The target was a bacterial DUF2267 domain-containing protein.

Target sequence: MSMTGLDVFDSTIQKTNTWLKEIREALHLDDHVGNSPHPEETARRYAYHVLRAVLHQLRDRLTVEEAAQFAAQLPLLVRGIFFEGWDPTDKPLRLRHEEDFLMPIQEELHQIGLTISPQQAARVVFEVLNRHISAGEIADVRAMLPKAIRHLWPEPSAQTA

Starting binder sequence: MELYLDNNPEIVFYFLEMALERAEKIRRSKSLTDKQKKQLFELAEEEAVAALKYFKKKGDKEEYEKALKVYEKTMKAIQ

Folding the sequences together gives this model.
């Protein structure tokens, strides 16, 4: 929708920045920048990798059809993040344990110097998804996840900010 | 990839290139069905159109011509 005078890419940039800001604030990422010479940039980079890591683990547990349907509701730049590096050949992954979901998230964040709970990272991203994606699509995607992983994703509720 | 996403043409061009890369990968897939490919191509088309409209609106002729070439390759892959 470009009715506000913004084109689709101006709108998706604004929406993506909103998602990243929500993640940054909910995980208190500014507290994790340490002695970075560029603390603002570092906190933003952390939020990006949190979003990317969680979306990739979610993506890889969806069928091609489910991934396409879910991605259709993402802001276009977030959709680009979601599909980055995607190989549909072996999807959905049959890795059903919570640790199978969380360890790759932890590994990605560790590589950029961010030490936080991967469980909390997943929860925060899922809450951001609940705020921005239709409740029906959220329910459909949650139902596809193994029970052990679904626990990380609270149901949409009236507790949105 | 930079997180400071405010009206950065380089980010939009990167996004357009990723849409092309994805469309070409989808086209060459031997494991995806025609229905799955169609569904994924619709997303890639939307992305390429949006990126091209961005460059058309911003007025930089050289950037638009570069984006148009990538857009045209994307549409060929989708055919």
């Amino acid at each position: 929708m470009s009715m506000t005078g913004l084109d689709v890419f101006d709108s998706t940039i604004q929406k993506t920045n909103t998602w990243l800001k929500e993640i940054r604030e909910a995980l208190h990422l500014d507290d994790h920048v340490g002695n970075s010479p560029h603390p603002e940039e570092t906190a933003r980079r952390y939020a990006y990798h949190v979003l990317r890591a969680v979306l990739h683990q979610l993506r890889d547990r969806l069928t091609v059809e489910e991934a396409a349907q879910f991605a259709a509701q993402l802001p276009l730049l977030v959709r680009g993040i979601f599909f980055e590096g995607w190989d549909p050949t072996d999807k959905p992954l049959r890795l059903r344990h919570e640790e199978d979901f969380l360890m790759p998230i932890q590994e990605e964040l560790h590589q950029i110097g961010l030490t936080i709970s991967p469980q909390q990272a997943a929860r925060v991203v899922f809450e951001v998804l609940n705020r921005h994606i239709s409740a029906g699509e959220i329910a459909d995607v949650r139902a596809m996840l193994p029970k052990a992983i679904r626990h990380l994703w609270p149901e949409p509720s009236a507790q949105t900010a | 990839m930079e997180l400071y996403l405010d009206n950065n043409p380089e980010i939009v061009f990167y996004f357009l290139e990723m849409a092309l890369e994805r469309a070409e990968k989808i086209r060459r897939s031997k494991s995806l069905t025609d229905k799955q490919k169609k569904q994924l191509f619709e997303l890639a088309e939307e992305e390429a159109v949006a990126a091209l409209k961005y460059f058309k609106k911003k007025g930089d002729k050289e950037e638009y011509e570069k984006a148009l070439k990538v857009y045209e390759k994307t549409m060929k892959a989708i055919q």

All structures here were modelled, and every statement about binding is a prediction drawn from those models rather than a measurement.

The first candidate put valine in place of the binder's Tyr4, phenylalanine in place of Leu32 and Ala51, and tyrosine in place of Leu43. With these mutations, the binder ended up with far worse predicted binding. Tyr43 added a hydrogen bond to the backbone of target Ala68, and Phe32 kept the leucine's partners, but Val4 only grazed the target. Phe51 lay against target Leu76 and Leu77 instead of Phe9, while binder Phe15 lost Phe9 and Leu76, suggesting that the new ring crowded it. The starting design remained the running best.

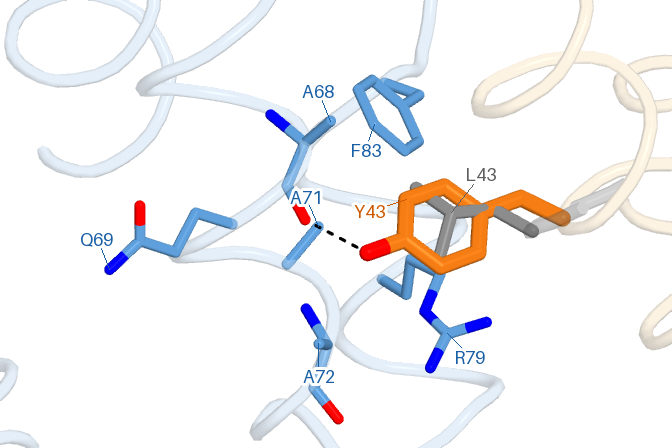
Tyrosine in place of Leu43 near target Ala68, Ala72, Arg79 and Phe83, with the old side chain gray, the new one orange and target residues blue. Dashes in these pictures mark polar contacts in a single prediction; a bond that most other predictions lack is treated as absent in the text.

As a result of tryptophan in place of Gln39 and phenylalanine in place of Leu43, predicted affinity was gained. On the binder's second helix, Trp39 spread from target Ala68 onto Glu65 and Gln69. Phe43 kept target Ala68, Ala72 and Phe83 and added Arg79. Alanines leave a shallow, nonpolar surface that broad rings plausibly cover well, though neither mutation was tried alone. Both were carried into the new running best.

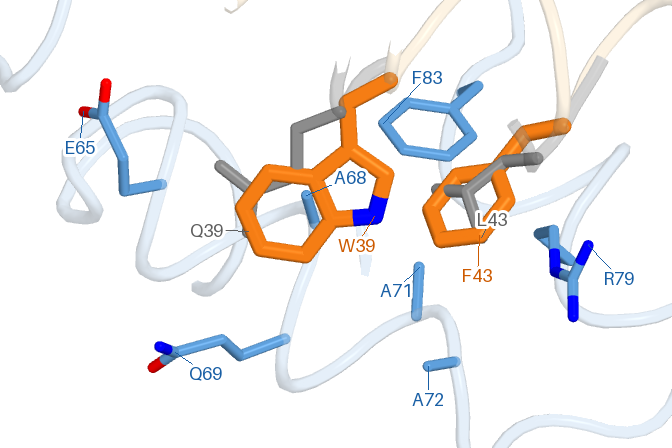
Tryptophan in place of Gln39 and phenylalanine in place of Leu43, beside target Glu65, Ala68, Gln69, Ala72, Arg79 and Phe83.

Glutamate in place of Asp6 with arginine in place of Lys57 was a predicted loss for binding. Glu6, in the binder's opening loop, brushed target Ile13 rather than Asn17. Arg57 traded the lysine's contact with target Leu6 and salt bridge to Asp10 for a bridge to Asp7. Binder Trp39 also slipped off target Ala68 and Gln69, which may have mattered more. Neither mutation was kept.

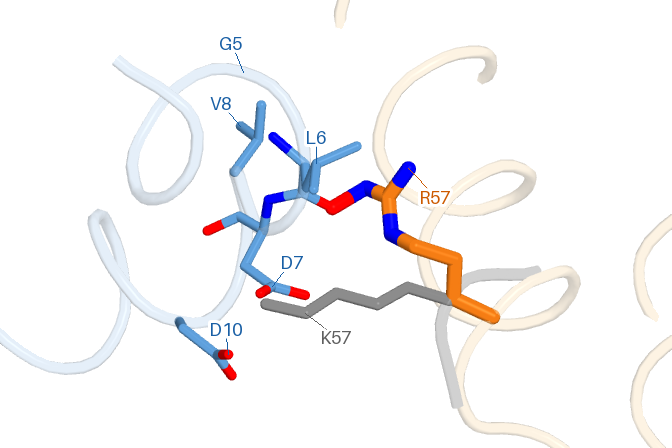
Arginine in place of Lys57, near target Leu6, Asp7 and Asp10.

Asparagine in place of Tyr4, together with arginine in place of Lys57, was expected to leave binding about as it was. Neither residue at position 4 held a steady contact. Arg57 this time bridged both target Asp7 and Asp10, but binder Glu47 lost its salt bridge to target Arg79, perhaps offsetting the benefit. The running best was unchanged.

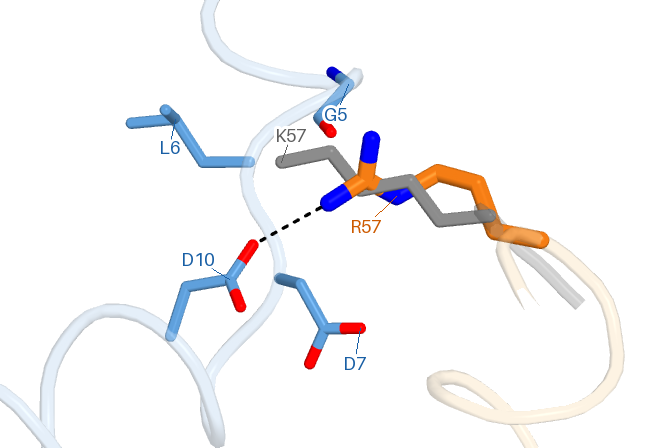
Arginine in place of Lys57, with target Leu6, Asp7 and Asp10.

As for asparagine in place of Tyr4, glutamate in place of Asp6, threonine in place of Ser29 and lysine in place of Asp34, the binder ended up binding better in the prediction. Glu6 formed a salt bridge with target Arg44, despite lying near the like-charged Glu41, and binder Leu5 settled against target Arg44 and Tyr48. Thr29 reached target Thr89, while Asn4 and Lys34 made no lasting contact. A better-seated opening loop may explain the gain, but Glu6 had also appeared in a losing candidate, so its value probably depended on context. All four entered the running best.

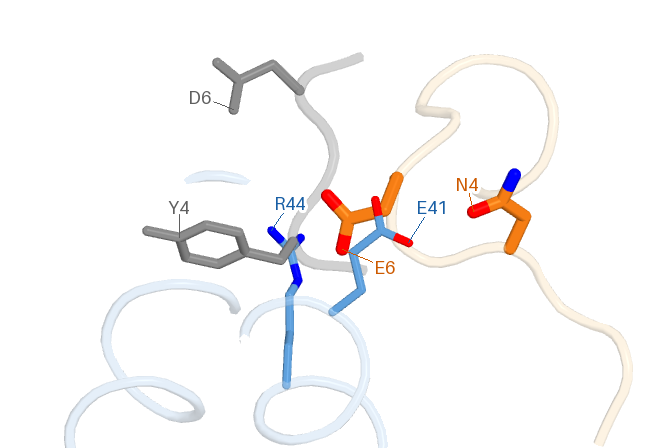
Glutamate in place of Asp6 and asparagine in place of Tyr4 near target Glu41 and Arg44, with the old binder laid onto the new pose.

As a result of serine in place of Met1, glycine in place of Lys30, threonine in place of Ser31 and alanine in place of Glu42, predicted affinity was lost. Only position 31 touched the target, grazing Thr89 before and after. Binder Phe15 exchanged target Ile81 for Leu76, and binder Leu40 left target Phe83, but the contacts offered no clear explanation. The mutations were dropped.

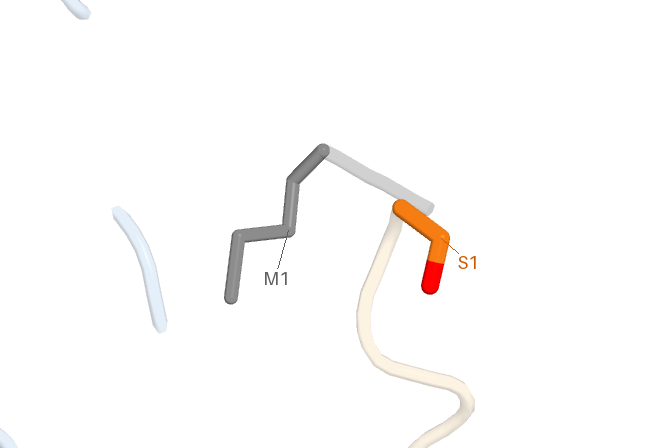
Serine in place of Met1, with the old binder laid onto the new pose and no target residue close enough to draw.

Tyrosine in place of both Arg22 and Leu32 was a large predicted loss for binding. Arg22 had rested on target Phe83, and Leu32 against target Val64 and Pro88. The mutated binder could not be placed with confidence, so its contacts were unknown and neither tyrosine could be singled out. The running best stood.

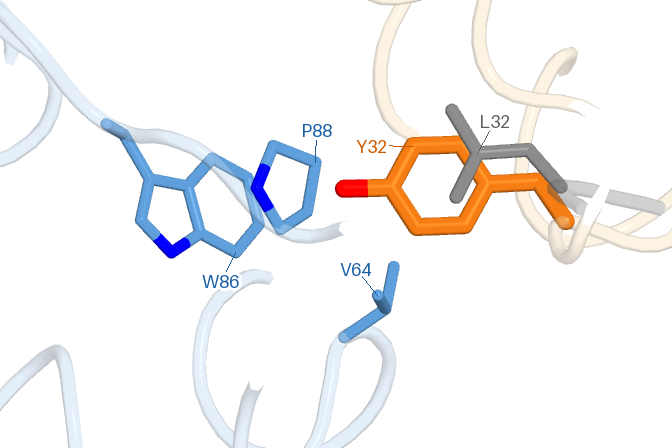
Tyrosine in place of Leu32, with target Val64, Trp86 and Pro88.

Tyrosine in place of Leu5, glutamate in place of Tyr14, leucine in place of Ser31 and phenylalanine in place of Leu40 were expected to weaken binding greatly. Tyr5 shifted toward target Asn17 and Leu20, giving up Tyr48 and the backbone hydrogen bond to Arg44. Glu14 lost the tyrosine's packing and hydrogen bond with target Glu84, which it would tend to repel. Leu31 gained a firmer contact with target Thr89 and Phe40 added Ala68, apparently too little to compensate. None was retained.

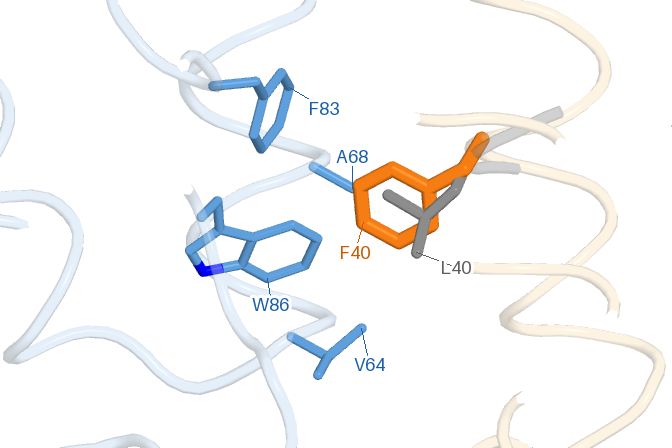
Phenylalanine in place of Leu40, among target Val64, Ala68, Phe83 and Trp86.

As for tryptophan in place of Glu6 and glycine in place of Lys25, the binder ended up with much poorer predicted binding. Trp6 still lay against target Glu41 and Arg44 but could not form the salt bridge, and binder Leu5 lost its hold on Arg44. Gly25 gave up the contact with target Pro88 and may also have loosened the first helix, as glycine often does. Both were discarded.

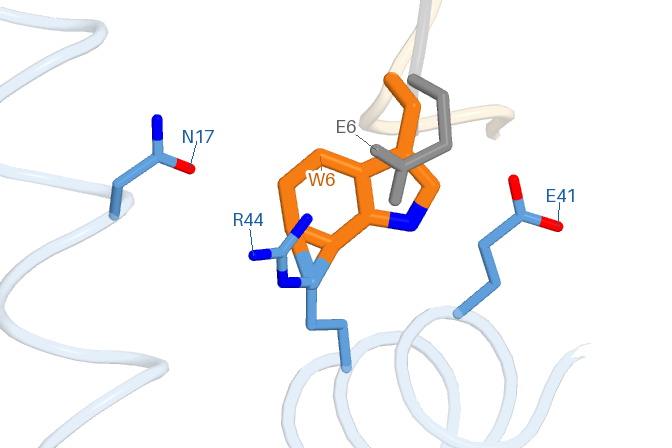
Tryptophan in place of Glu6, near target Asn17, Glu41 and Arg44.

As a result of alanine in place of Val12 and isoleucine in place of Lys57, affinity was predicted to fall. Ala12 still met target Phe9, with less nonpolar surface to offer, while Ile57 sat more firmly on target Leu6 than the lysine had. Binder Leu5 came away from target Arg44 and Tyr48, a possible indirect cost. The running best did not change.

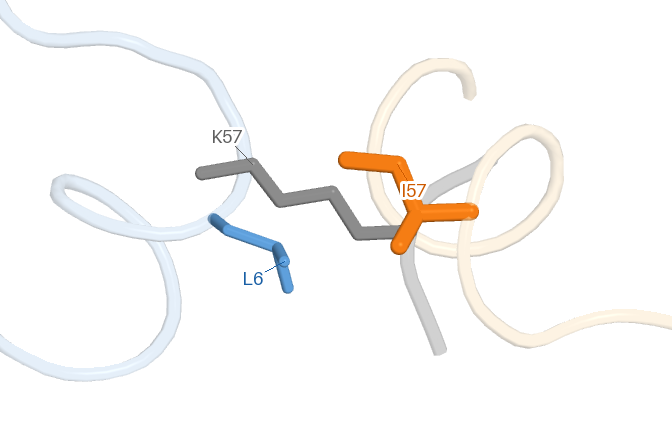
Isoleucine in place of Lys57, beside target Leu6.

Tryptophan in place of Ala51 with glutamate in place of Lys57 was a severe predicted loss for binding. Trp51 reached beyond target Phe9 to Thr12 and Leu76, and Glu57 hydrogen-bonded to the backbone of target Gly5 and Leu6. Yet binder Leu5 again lost target Arg44 and Tyr48. A bulky ring at position 51 may have disturbed the fit, as in the first candidate, and Glu57 brought negative charge toward an acidic stretch of the target. Neither was carried forward.

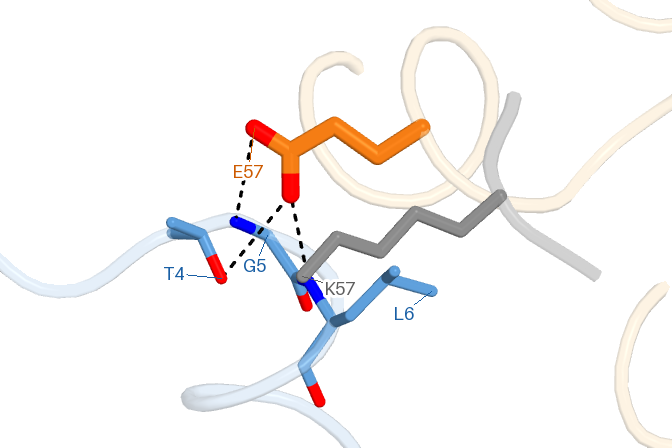
Glutamate in place of Lys57, with target Thr4, Gly5 and Leu6.

Phenylalanine in place of Tyr14 and aspartate in place of Glu46 were expected to weaken binding sharply. Without the hydroxyl, Phe14 lost the hydrogen bond to target Glu84 and scarcely reached it. The shorter Asp46 kept the salt bridge to target Arg79 but no longer lay against Leu76. Binder Lys58 also lost its bridge to target Asp10. Exact reach seemed to matter even in these conservative mutations, and both were dropped.

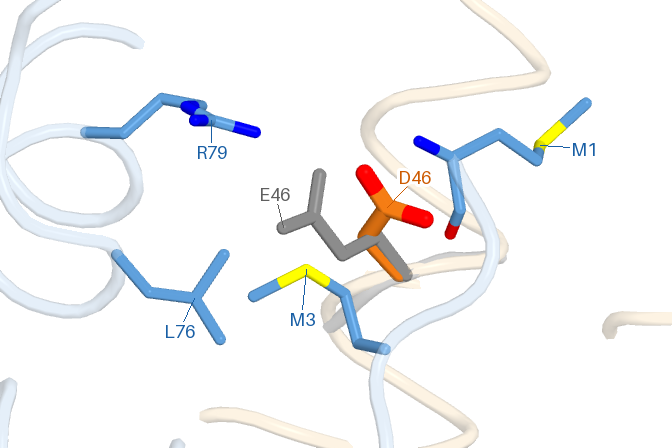
Aspartate in place of Glu46, near target Leu76 and Arg79.

As for asparagine in place of Met18 and valine in place of Ala19, the binder ended up with better predicted binding. Both lay in the first helix, where position 18 only brushed target Glu84 and position 19 had no steady contact, before or after. Any effect was probably indirect: binder Glu47 regained its salt bridge to target Arg79, binder Phe15 returned to target Leu76, and binder Glu2 packed against target Arg45, although Leu5 lost its backbone hydrogen bond. This candidate became the running best.

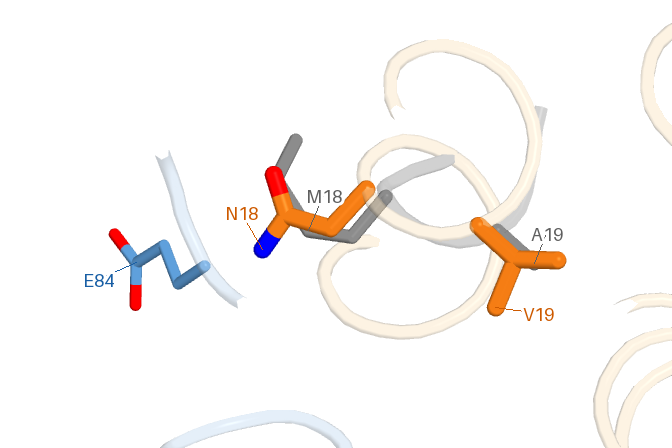
Asparagine in place of Met18 and valine in place of Ala19, near target Glu84.

As a result of leucine in place of Asn8 and methionine in place of Ile11, predicted affinity was neither gained nor lost to any clear degree. Leu8 drew back from target Ile13, while Met11 reached it and kept target Leu77. Coverage of this nonpolar patch seemed simply to pass between neighbors. The running best stayed as it was.

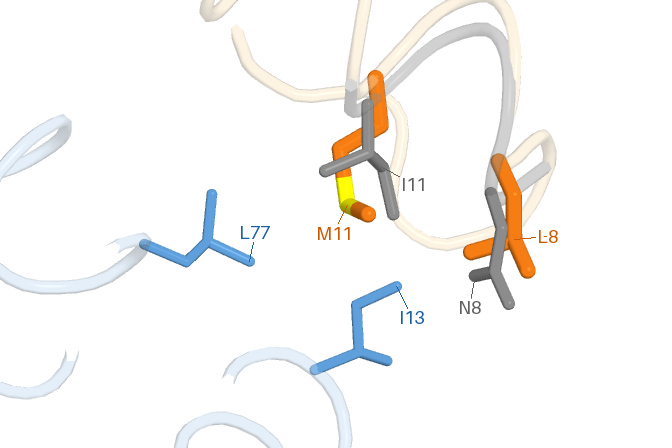
Leucine in place of Asn8 and methionine in place of Ile11, with target Ile13 and Leu77.

Tyrosine in place of Glu2, valine in place of Lys25, leucine in place of Phe43 and phenylalanine in place of Tyr54 together made a predicted loss for binding. Tyr2 forfeited a salt bridge to target Arg45 and a hydrogen bond to His49. Val25 kept target Pro88 but lost the bridge to Asp87. Leu43 no longer reached target Ala71 or Arg79, while Phe54 stayed on target Phe9. The lost charge pairs and the smaller side chain at 43 could each have contributed. None was kept.

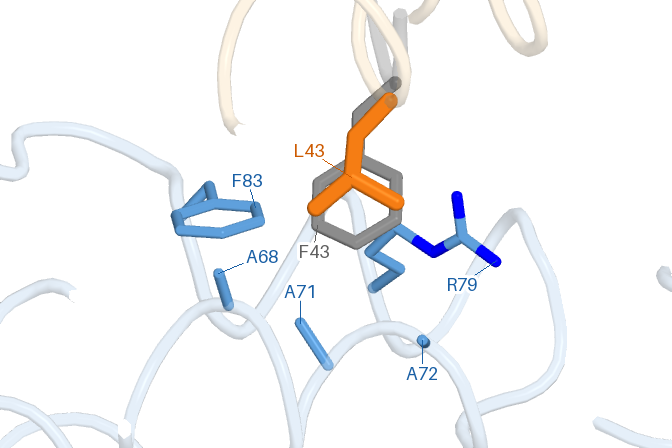
Leucine in place of Phe43, among target Ala68, Ala71, Ala72, Arg79 and Phe83.

Phenylalanine in place of Leu5 with asparagine in place of Ala50 was expected to weaken binding. Phe5 left target Arg44, Arg45 and Tyr48 for Leu20, much as tyrosine had shifted earlier, suggesting that rings fit the leucine's site poorly. Asn50 added target Leu76 to Val8 and Phe9, but placed a polar amide among nonpolar groups. Both were discarded.

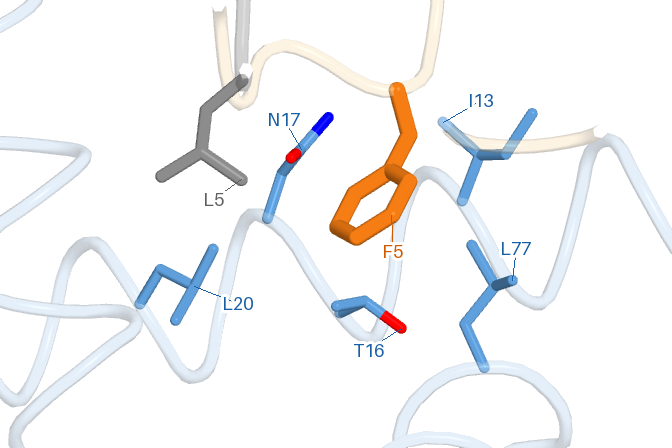
Phenylalanine in place of Leu5 near target Ile13, Asn17, Leu20 and Leu77, with the old binder laid onto the new pose.

The best design overall carried Asn4, Glu6, Asn18, Val19, Thr29, Lys34, Trp39 and Phe43. It was predicted to bind far better than the starting design, with a confidently modelled interface.

Final binder sequence: MELNLENNPEIVFYFLENVLERAEKIRRTKSLTKKQKKWLFEFAEEEAVAALKYFKKKGDKEEYEKALKVYEKTMKAIQ

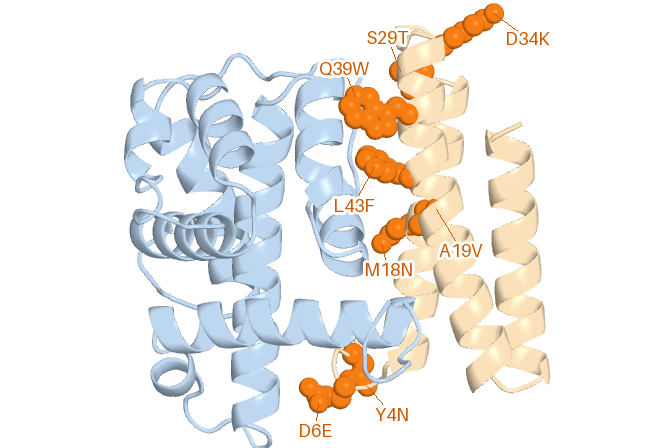
The whole final complex, with the target pale blue, the binder pale orange and the side chains that differ from the start as orange spheres.

The predictions favored a binder that covered two nonpolar areas of the target. Binder Trp39 and Phe43 laid broad rings over the surface around Ala68, flanked by Leu32 on target Val64 and Pro88 and Leu40 on target Trp86. Binder Ile11, Val12, Phe15, Ala50 and Tyr54 covered the area around target Phe9, Leu76 and Leu77. In the opening loop, leucine at position 5 suited target Arg44, Arg45 and Tyr48.

Around these areas, the models favored long, complementary polar side chains: binder Glu2 and Glu6 for target Arg45 and Arg44, Glu46 and Glu47 for target Arg79, Lys25 and Lys58 for target Asp87 and Asp10, and the Tyr14 hydroxyl for target Glu84. They argued against aromatic rings at binder positions 5, 32 and 51, against removing or shortening those polar partners, and against assuming that added contacts meant a better fit. Because every candidate combined mutations, these preferences remained inferences about individual positions.